The target was a diguanylate cyclase domain-containing protein from Vibrio. Its binding site was a largely hydrophobic stretch of β-strands, bordered by helices and loops bearing more polar groups.

Target sequence: KVLVMFIDLDHFKQINDSMGHFVGDEILKLSAQRLYQVARKTDLLARIGGDEFLLVIPDLPDNDTAKRVASSVLSAFNDPFVWNNHEFFLSSSVGMSVFPDDGDNAEQLLACADMAMYRAKQEGRDGCCFYNHNMN

Starting minibinder, 65 residues: PSAFEELMEFVNEYFHLLYQNGDDDPPEDLEEQYRLARLYLQLLIEHIREERRRRRRRRRRRRRR

A model of the two together, with the target as the first chain:
């Protein structure tokens, strides 16, 4: 199976608005480095938007593994970010979809993961959701 | 190694180089990186689907026994 995971940084726009684009870009670099340590060499980690990342696990053994990876992603933000002696606390919202269970092509899987990520945000952020066919 | 495997390793290495130490400038083309990531995922899925179709054809051909 293939896991598709969207990762969105909670409240990142507030950092850009309060501290400026340069500080926001540094936080994004640090976030990517933390996520890189969660991802394995065979996994794809890509930044796909201003505050969004895509993690693809091409050989997912089961959904329990997906939950463990999602927990590691969420935990990567447990430590604060430090800039100019200020601490920034950031969390993430994670949406997941699974090939072939949730779709037959990349576009369907990405759409499913996006809907699941939106659900995670609605449920209070700083959490993760699998796509559920009832979300249609 | 197949041409598919070489391509997927190249794309994966490209993204890993972007994140390793941050000594490169931020990516200029987020739209292009998203497009590459979508292409990676699409090629991966099509490869898996093609491999499953080949296994099914091999099982059907074994009906000679």
């Amino acid at each position: 199976k293939v896991l598709v995971m969207f990762i969105d940084l909670d409240h990142f726009k507030q950092i850009n608005d309060s501290m400026g684009h340069f500080v926001g870009d540094e936080i994004l670099k640090l976030s990517a480095q933390r996520l890189y340590q969660v991802a394995r060499k065979t996994d794809l980690l890509a930044r796909i938007g201003g505050d969004e990342f895509l993690l693809v696990i091409p050989d997912l053994p089961d959904n329990d593994t997906a939950k463990r990876v999602a927990s590691s992603v969420l935990s990567a933000f447990n430590d604060p970010f430090v800039w100019n002696n200020h601490e920034f606390f950031l969390s993430s919202s994670v949406g997941m979809s699974v090939f072939p269970d949730d779709g037959d092509n990349a576009e369907q899987l990405l759409a499913c993961a996006d809907m699941a990520m939106y659900r995670a945000k609605q449920e209070g952020r700083d959490g993760c959701c699998f796509y559920n066919h009832n979300m249609n | 190694p197949s041409a598919f495997e070489e391509l997927m390793e190249f794309v994966n290495e490209y993204f890993h180089l972007l994140y390793q130490n941050g000594d490169d400038d931020p990516p200029e083309d987020l739209e292009e990186q998203y497009r590459l990531a979508r292409l990676y995922l699409q090629l991966l899925i099509e490869h898996i689907r093609e491999e499953r179709r080949r296994r099914r054809r091999r099982r059907r051909r074994r009906r000679r026994r």

The binder's first helix lay against target Y36, K41, L44 and A46, and the following loop approached target K29. Its second helix ran from target I48 across V4 and L110 to V2, P58 and F99. All structures and binding effects described here were predicted by computation rather than measured experimentally. Each variant was made from, and compared with, the best design up to that point, called the reference.

## Variant 1: N12→R

The substitution N12→R, in the first helix, improved predicted binding. Arginine kept the hydrogen bond that asparagine had made to the backbone of target K41, and also lay along target T42, D43 and L44. Its longer side chain probably helped by covering more of this loop. The variant became the reference.

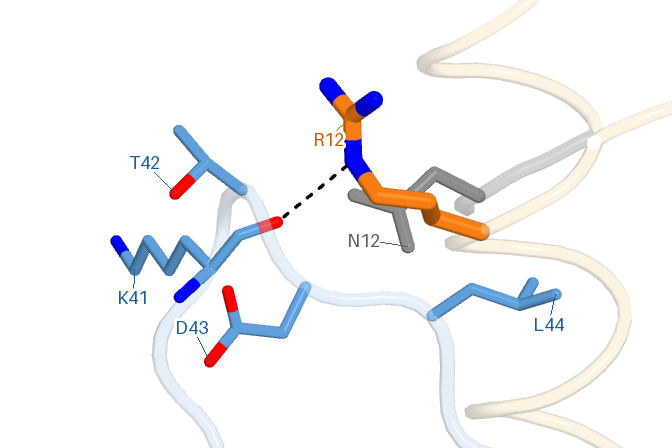
N12→R beside target K41, T42, D43 and L44, with the old side chain gray, the new one orange and target residues blue. In every panel, a dashed line is a polar contact in that particular model; the description keeps to bonds found in a majority of the models.

## Variant 2: R38→P

In the second helix, R38→P was predicted to diminish binding sharply and was discarded. Proline still touched target L110, as arginine had, but binder Y34 lost its contact with that residue. Proline cannot donate a backbone hydrogen bond and may have distorted the helix.

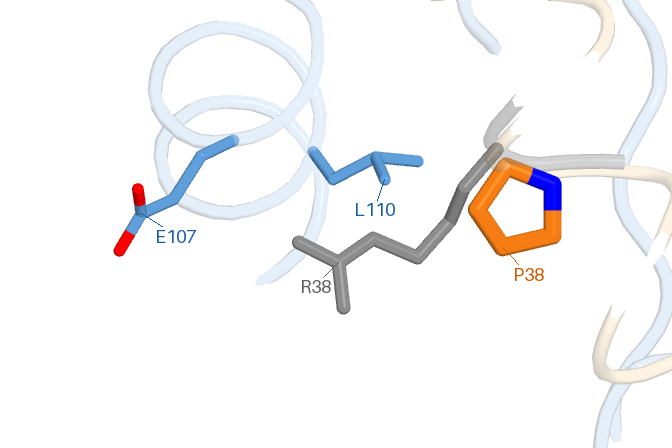
R38→P near target E107 and L110.

## Variant 3: I45→L

Predicted binding was essentially unchanged by I45→L in the second helix. Leucine retained the contacts with target F99, N105 and L109 and added target V2, while binder L41 gained target V56. These additions brought no clear benefit, and the reference kept isoleucine.

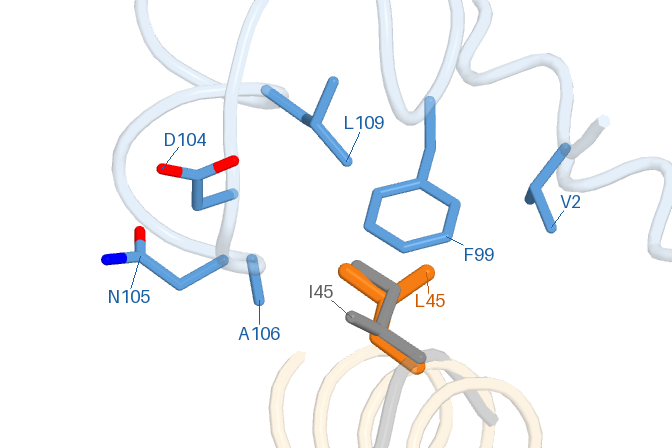
I45→L among target V2, F99, N105 and L109.

## Variant 4: L41→E and R49→Y

Together, the second-helix substitutions L41→E and R49→Y were expected to hurt binding severely, and neither was kept. L41 had rested against target V4, A106 and L110, while R49 had met target F99 and hydrogen-bonded to the backbone of target D104. The variant could not be placed reliably on the target. Burying a charge at position 41 was a plausible cause, although the two effects were not separated.

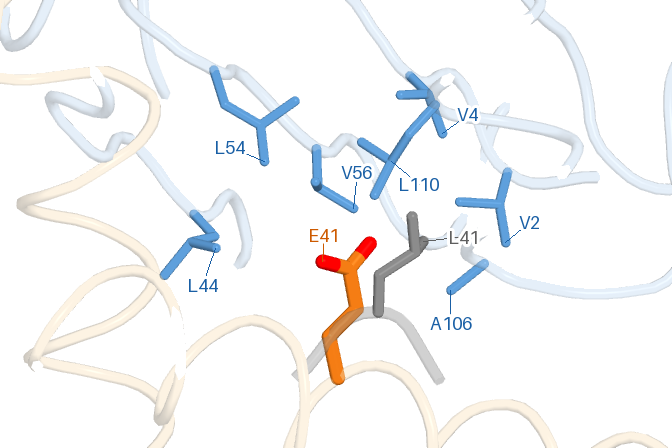
L41→E, overlaid on the reference pose, near target V4, A106 and L110.

## Variant 5: Y40→H

Y40→H, in the second helix, reduced predicted binding and was dropped. Both rings contacted target L44, and binder L41 gained target V56, so the contacts did not explain the decline. The smaller, more polar histidine may have covered this hydrophobic surface less well.

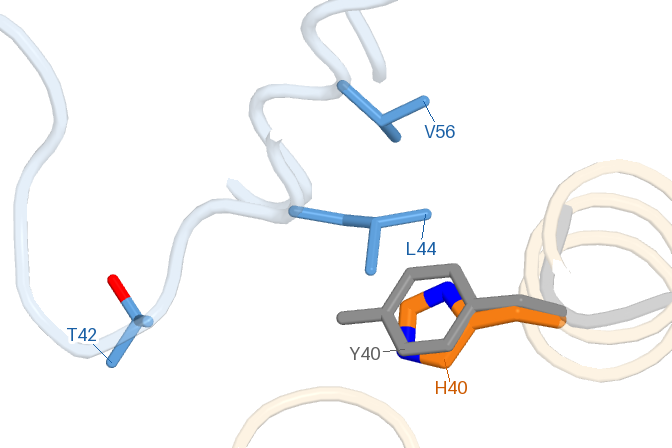
Y40→H beside target T42, L44 and V56.

## Variant 6: G22→P

The loop substitution G22→P was predicted to boost binding. Glycine had only grazed target K29, whereas the proline backbone formed a hydrogen bond with it. Proline restricts backbone motion and may have held the loop in a suitable shape for that bond. P22 joined R12 in the reference.

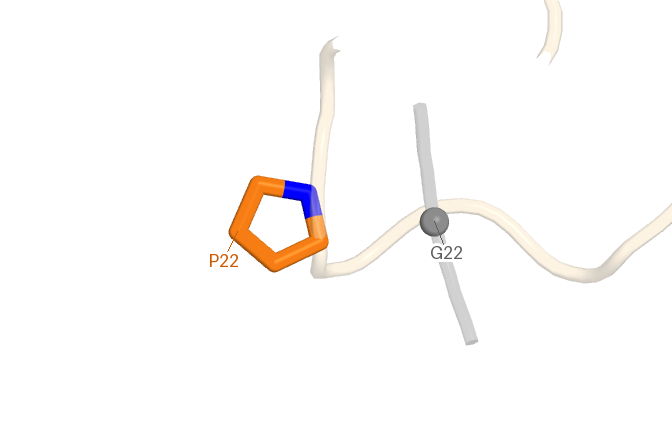
G22→P, with the earlier binder overlaid on the new pose and no target residue near enough to draw.

## Variant 7: F15→V and D24→E

Predicted binding fell with F15→V in the first helix and D24→E in the loop, and the pair was set aside. Valine still met target L44 and A46, but the backbone hydrogen bonds from binder positions 15 and 16 to target Y36 disappeared. E24 lost the backbone bond to target K29 and found no lasting partner. New interactions of binder H16 with the target L45 backbone, and of binder Y40 with target V56, did not compensate. Either substitution could have been responsible.

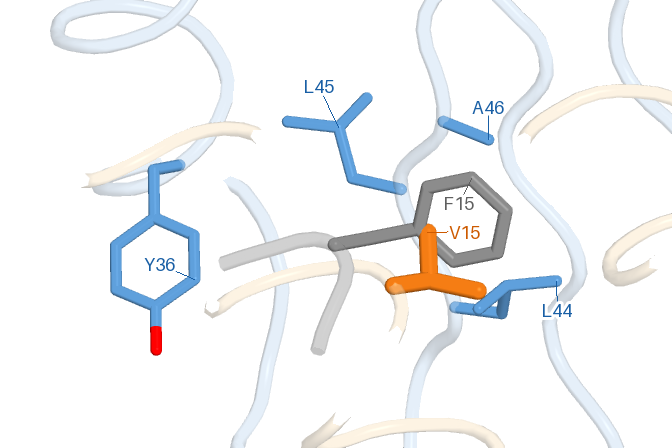
F15→V against target Y36, L44, L45 and A46.

## Variant 8: Y40→R

Y40→R greatly reduced predicted binding, so tyrosine stayed. Its ring had leaned on target L44, whereas the arginine variant had no dependable bound arrangement. A flexible, charged side chain was probably a poor match for that nonpolar surface.

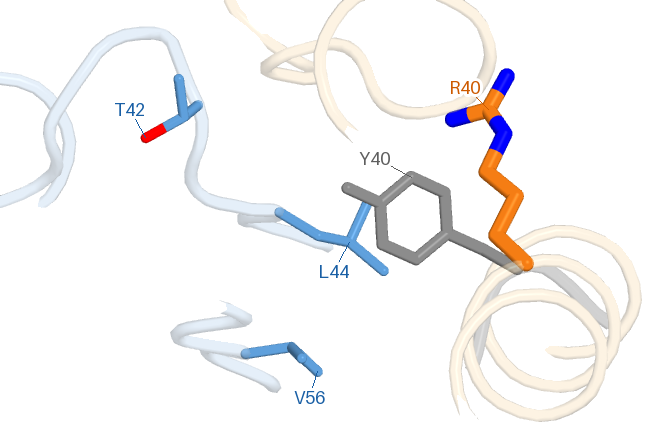
Y40→R with target T42, L44 and V56.

## Variant 9: Y19→D and L30→D

Combining Y19→D in the first helix with L30→D in the second left predicted binding about the same. Y19 had contacted target K29, A32 and R47, with hydrogen bonds to Q33 and R47. D19 kept target A32 and hydrogen-bonded to Y36 instead. L30 had lain against target R47 and G49, whereas D30 only skimmed I48, G49 and G50. Binder F15 and P22 also lost their backbone bonds to the target. The contacts did not explain why so much change was tolerated, and the reference stood.

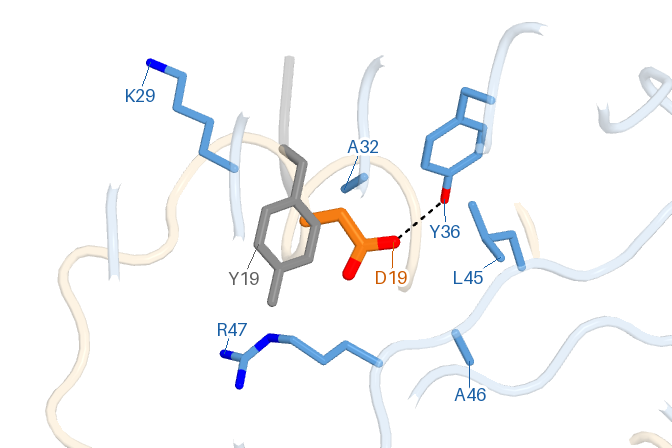
Y19→D near target K29, A32, Y36 and R47.

## Variant 10: L30→N

L30→N was expected neither to help nor to hurt appreciably, and was not adopted. Asparagine kept the contact with target G49 and exchanged R47 for I48. As in variant 9, this position appeared not to require a hydrophobic side chain.

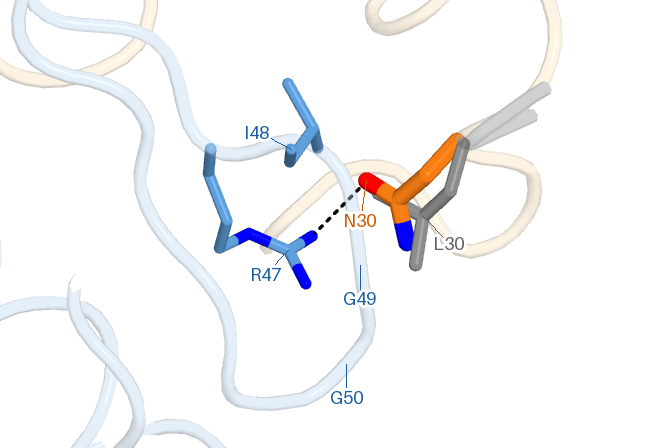
L30→N alongside target R47, I48, G49 and G50.

## Variant 11: L41→Y

With L41→Y, predicted binding dropped steeply, and leucine was retained. It had sat among target V4, A106 and L110, but no trustworthy placement emerged for the variant. Tyrosine was probably too bulky or too polar for this patch, consistent with the result for the pair containing glutamate here.

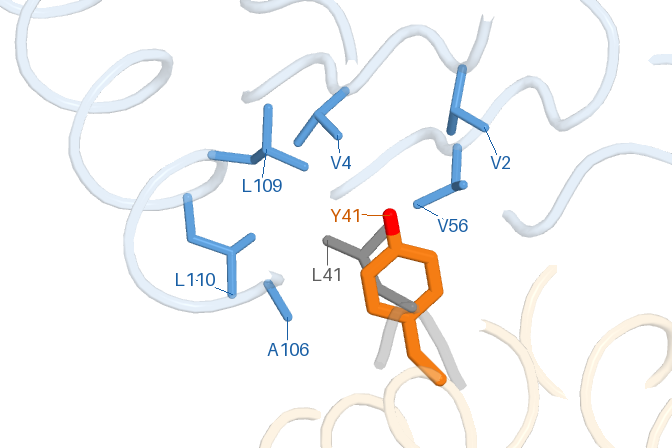
L41→Y, overlaid on the reference pose, near target V4, V56, A106 and L110.

## Variant 12: Y40→V

Y40→V was predicted to diminish binding greatly and was rejected. Valine still touched target L44, so no lost partner accounted for the result. Taken with histidine and arginine, it suggested a preference for a large, uncharged aromatic ring, with histidine's smaller ring the least costly replacement.

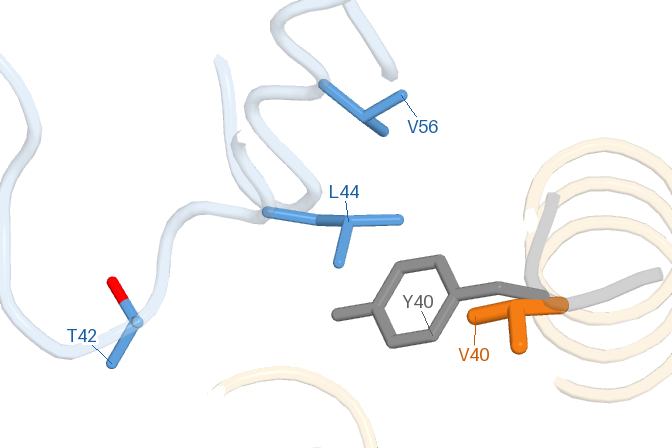
Y40→V facing target T42, L44 and V56.

## Variant 13: L44→I

In the binder's second helix, L44→I was expected to hurt binding and was not kept. Leucine had reached target V2 and P58, but isoleucine reached only P58. Contacts also shifted elsewhere: binder R12 lost target D43 and L44, and binder F15 lost its bond to target Y36, while binder H16, Y19 and P22 gained interactions. Branching closer to the backbone may have altered how the binder was seated.

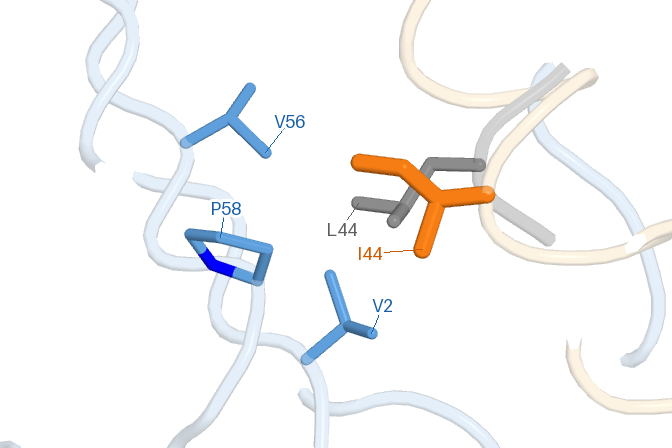
Binder L44→I beside target V2, V56 and P58.

## Variant 14: Y19→K and L44→Y

Pairing Y19→K with L44→Y strongly reduced predicted binding, and neither was carried forward. Lysine kept target A32 and bonded to the target L45 backbone, but gave up K29, Q33 and R47. Binder Y44 still met target V2 and P58. Binder F15, H16 and P22 all lost backbone hydrogen bonds to the target, suggesting a wider disturbance that could not be assigned to either substitution.

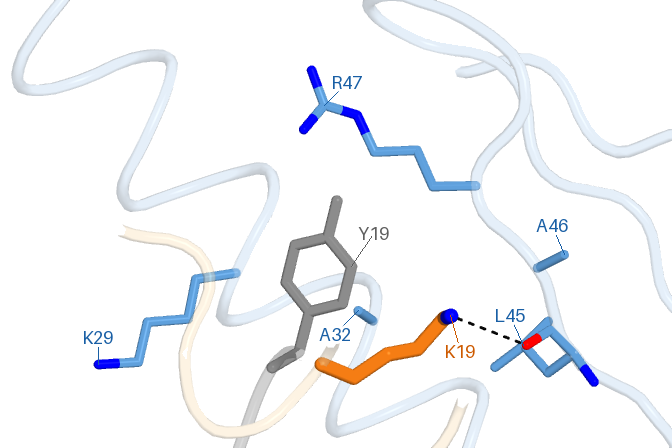
Y19→K near target K29, A32, L45 and R47.

## Variant 15: H16→R and I45→L

H16→R in the first helix, combined with I45→L, was expected to help binding, and both entered the reference. Arginine preserved histidine's contact and backbone hydrogen bond with target Y36. Leucine gained target V2 and lost A106. Binder Y19 no longer rested against target R47, and binder R38 lost a salt bridge to target E107, so the contacts offered no clear explanation. Arginine can interact favorably with aromatic rings, and I45→L alone had been neutral in an earlier reference. Both points hinted at a role for R16, but it was never tested alone.

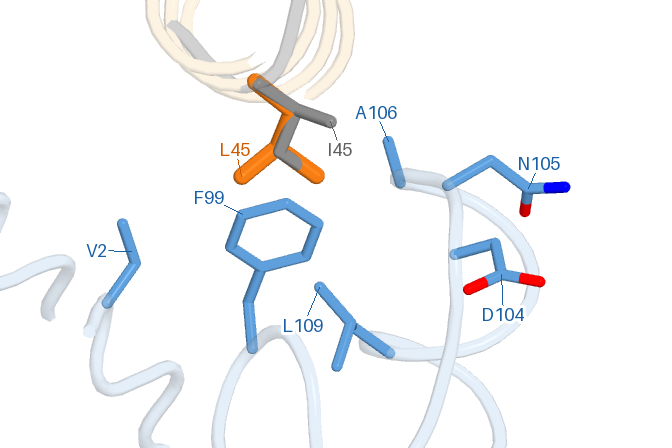
I45→L surrounded by target V2, F99, N105, A106 and L109.

## Variant 16: A37→G and L44→D

Predicted binding was much reduced by A37→G with L44→D, both in the second helix, and the reference was unaltered. A37 had only brushed target L44, A46, I48 and L54, while binder L44 had covered target V2 and P58. The variant's position on the target was uncertain. Glycine may have destabilized the helix, aspartate may have put a charge against nonpolar residues, or both.

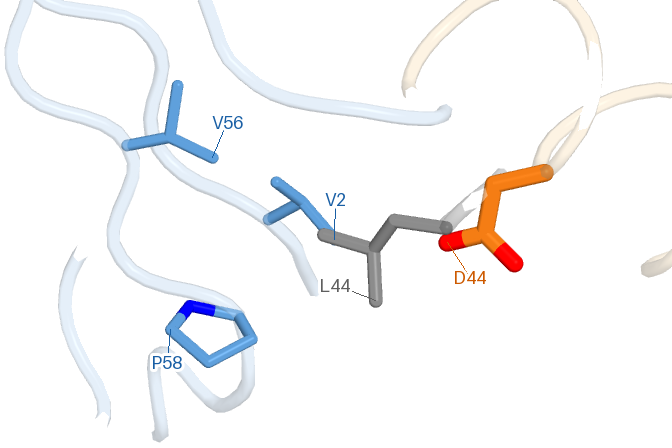
Binder L44→D, overlaid on the reference pose, near target V2, V56 and P58.

## Variant 17: F15→L and L45→G

F15→L and L45→G, one in each helix, were predicted to diminish binding severely and were discarded. L15 kept target Y36 and L44 but lost A46. G45 made only glancing contact with target F99 and gave up V2, N105 and L109. Among other shifts, binder L41 lost target V56 and binder Y19 lost its hydrogen bond to target R47. Reduced hydrophobic coverage was a likely cause, though each substitution's share was unknown.

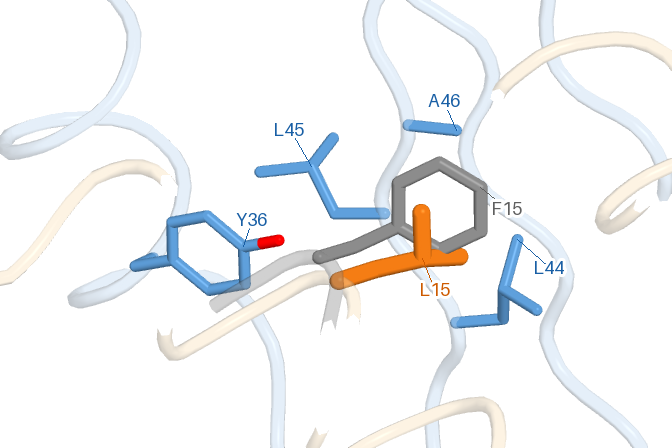
F15→L next to target Y36, L44, L45 and A46.

## Final design and the target's preferences

The best design was variant 15, carrying N12→R, H16→R, G22→P and I45→L. Its predicted binding was greatly improved over the start, and its interface was modelled with confidence.

Final sequence: PSAFEELMEFVREYFRLLYQNPDDDPPEDLEEQYRLARLYLQLLLEHIREERRRRRRRRRRRRRR

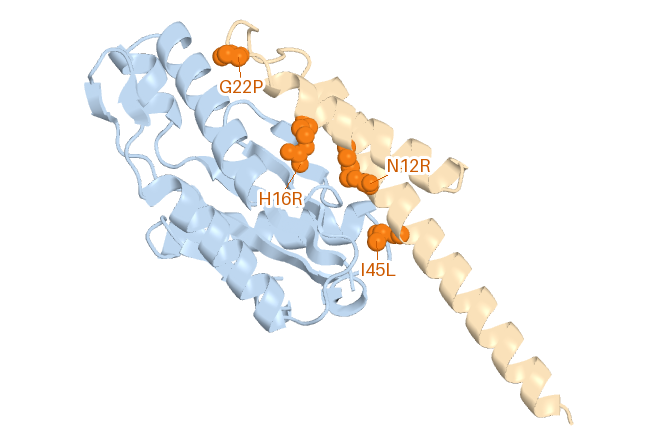
The final complex, with the target pale blue, the binder pale orange and side chains that differ from the start as orange spheres.

The predictions favored a second helix presenting well-fitted hydrophobic side chains to the target's strands and their surroundings. That meant tyrosine at binder position 40 against target L44, leucine at 41 among target V4, V56, A106 and L110, leucine at 44 against target V2 and P58, and leucine or isoleucine at 45 beside target F99.

In the first helix and loop, they favored arginine at 12 along the target K41 loop and proline at 22 near target K29. Phenylalanine at 15, arginine at 16 and aspartate at 24 were supported only by paired substitutions. Position 30 tolerated polar residues, and position 19 accepted aspartate in one pair.

The predictions argued against proline at 38, smaller or charged residues at 40, tyrosine at 41 and isoleucine at 44. Less directly, paired substitutions also disfavored acidic residues at 41 or 44 and glycine within the second helix.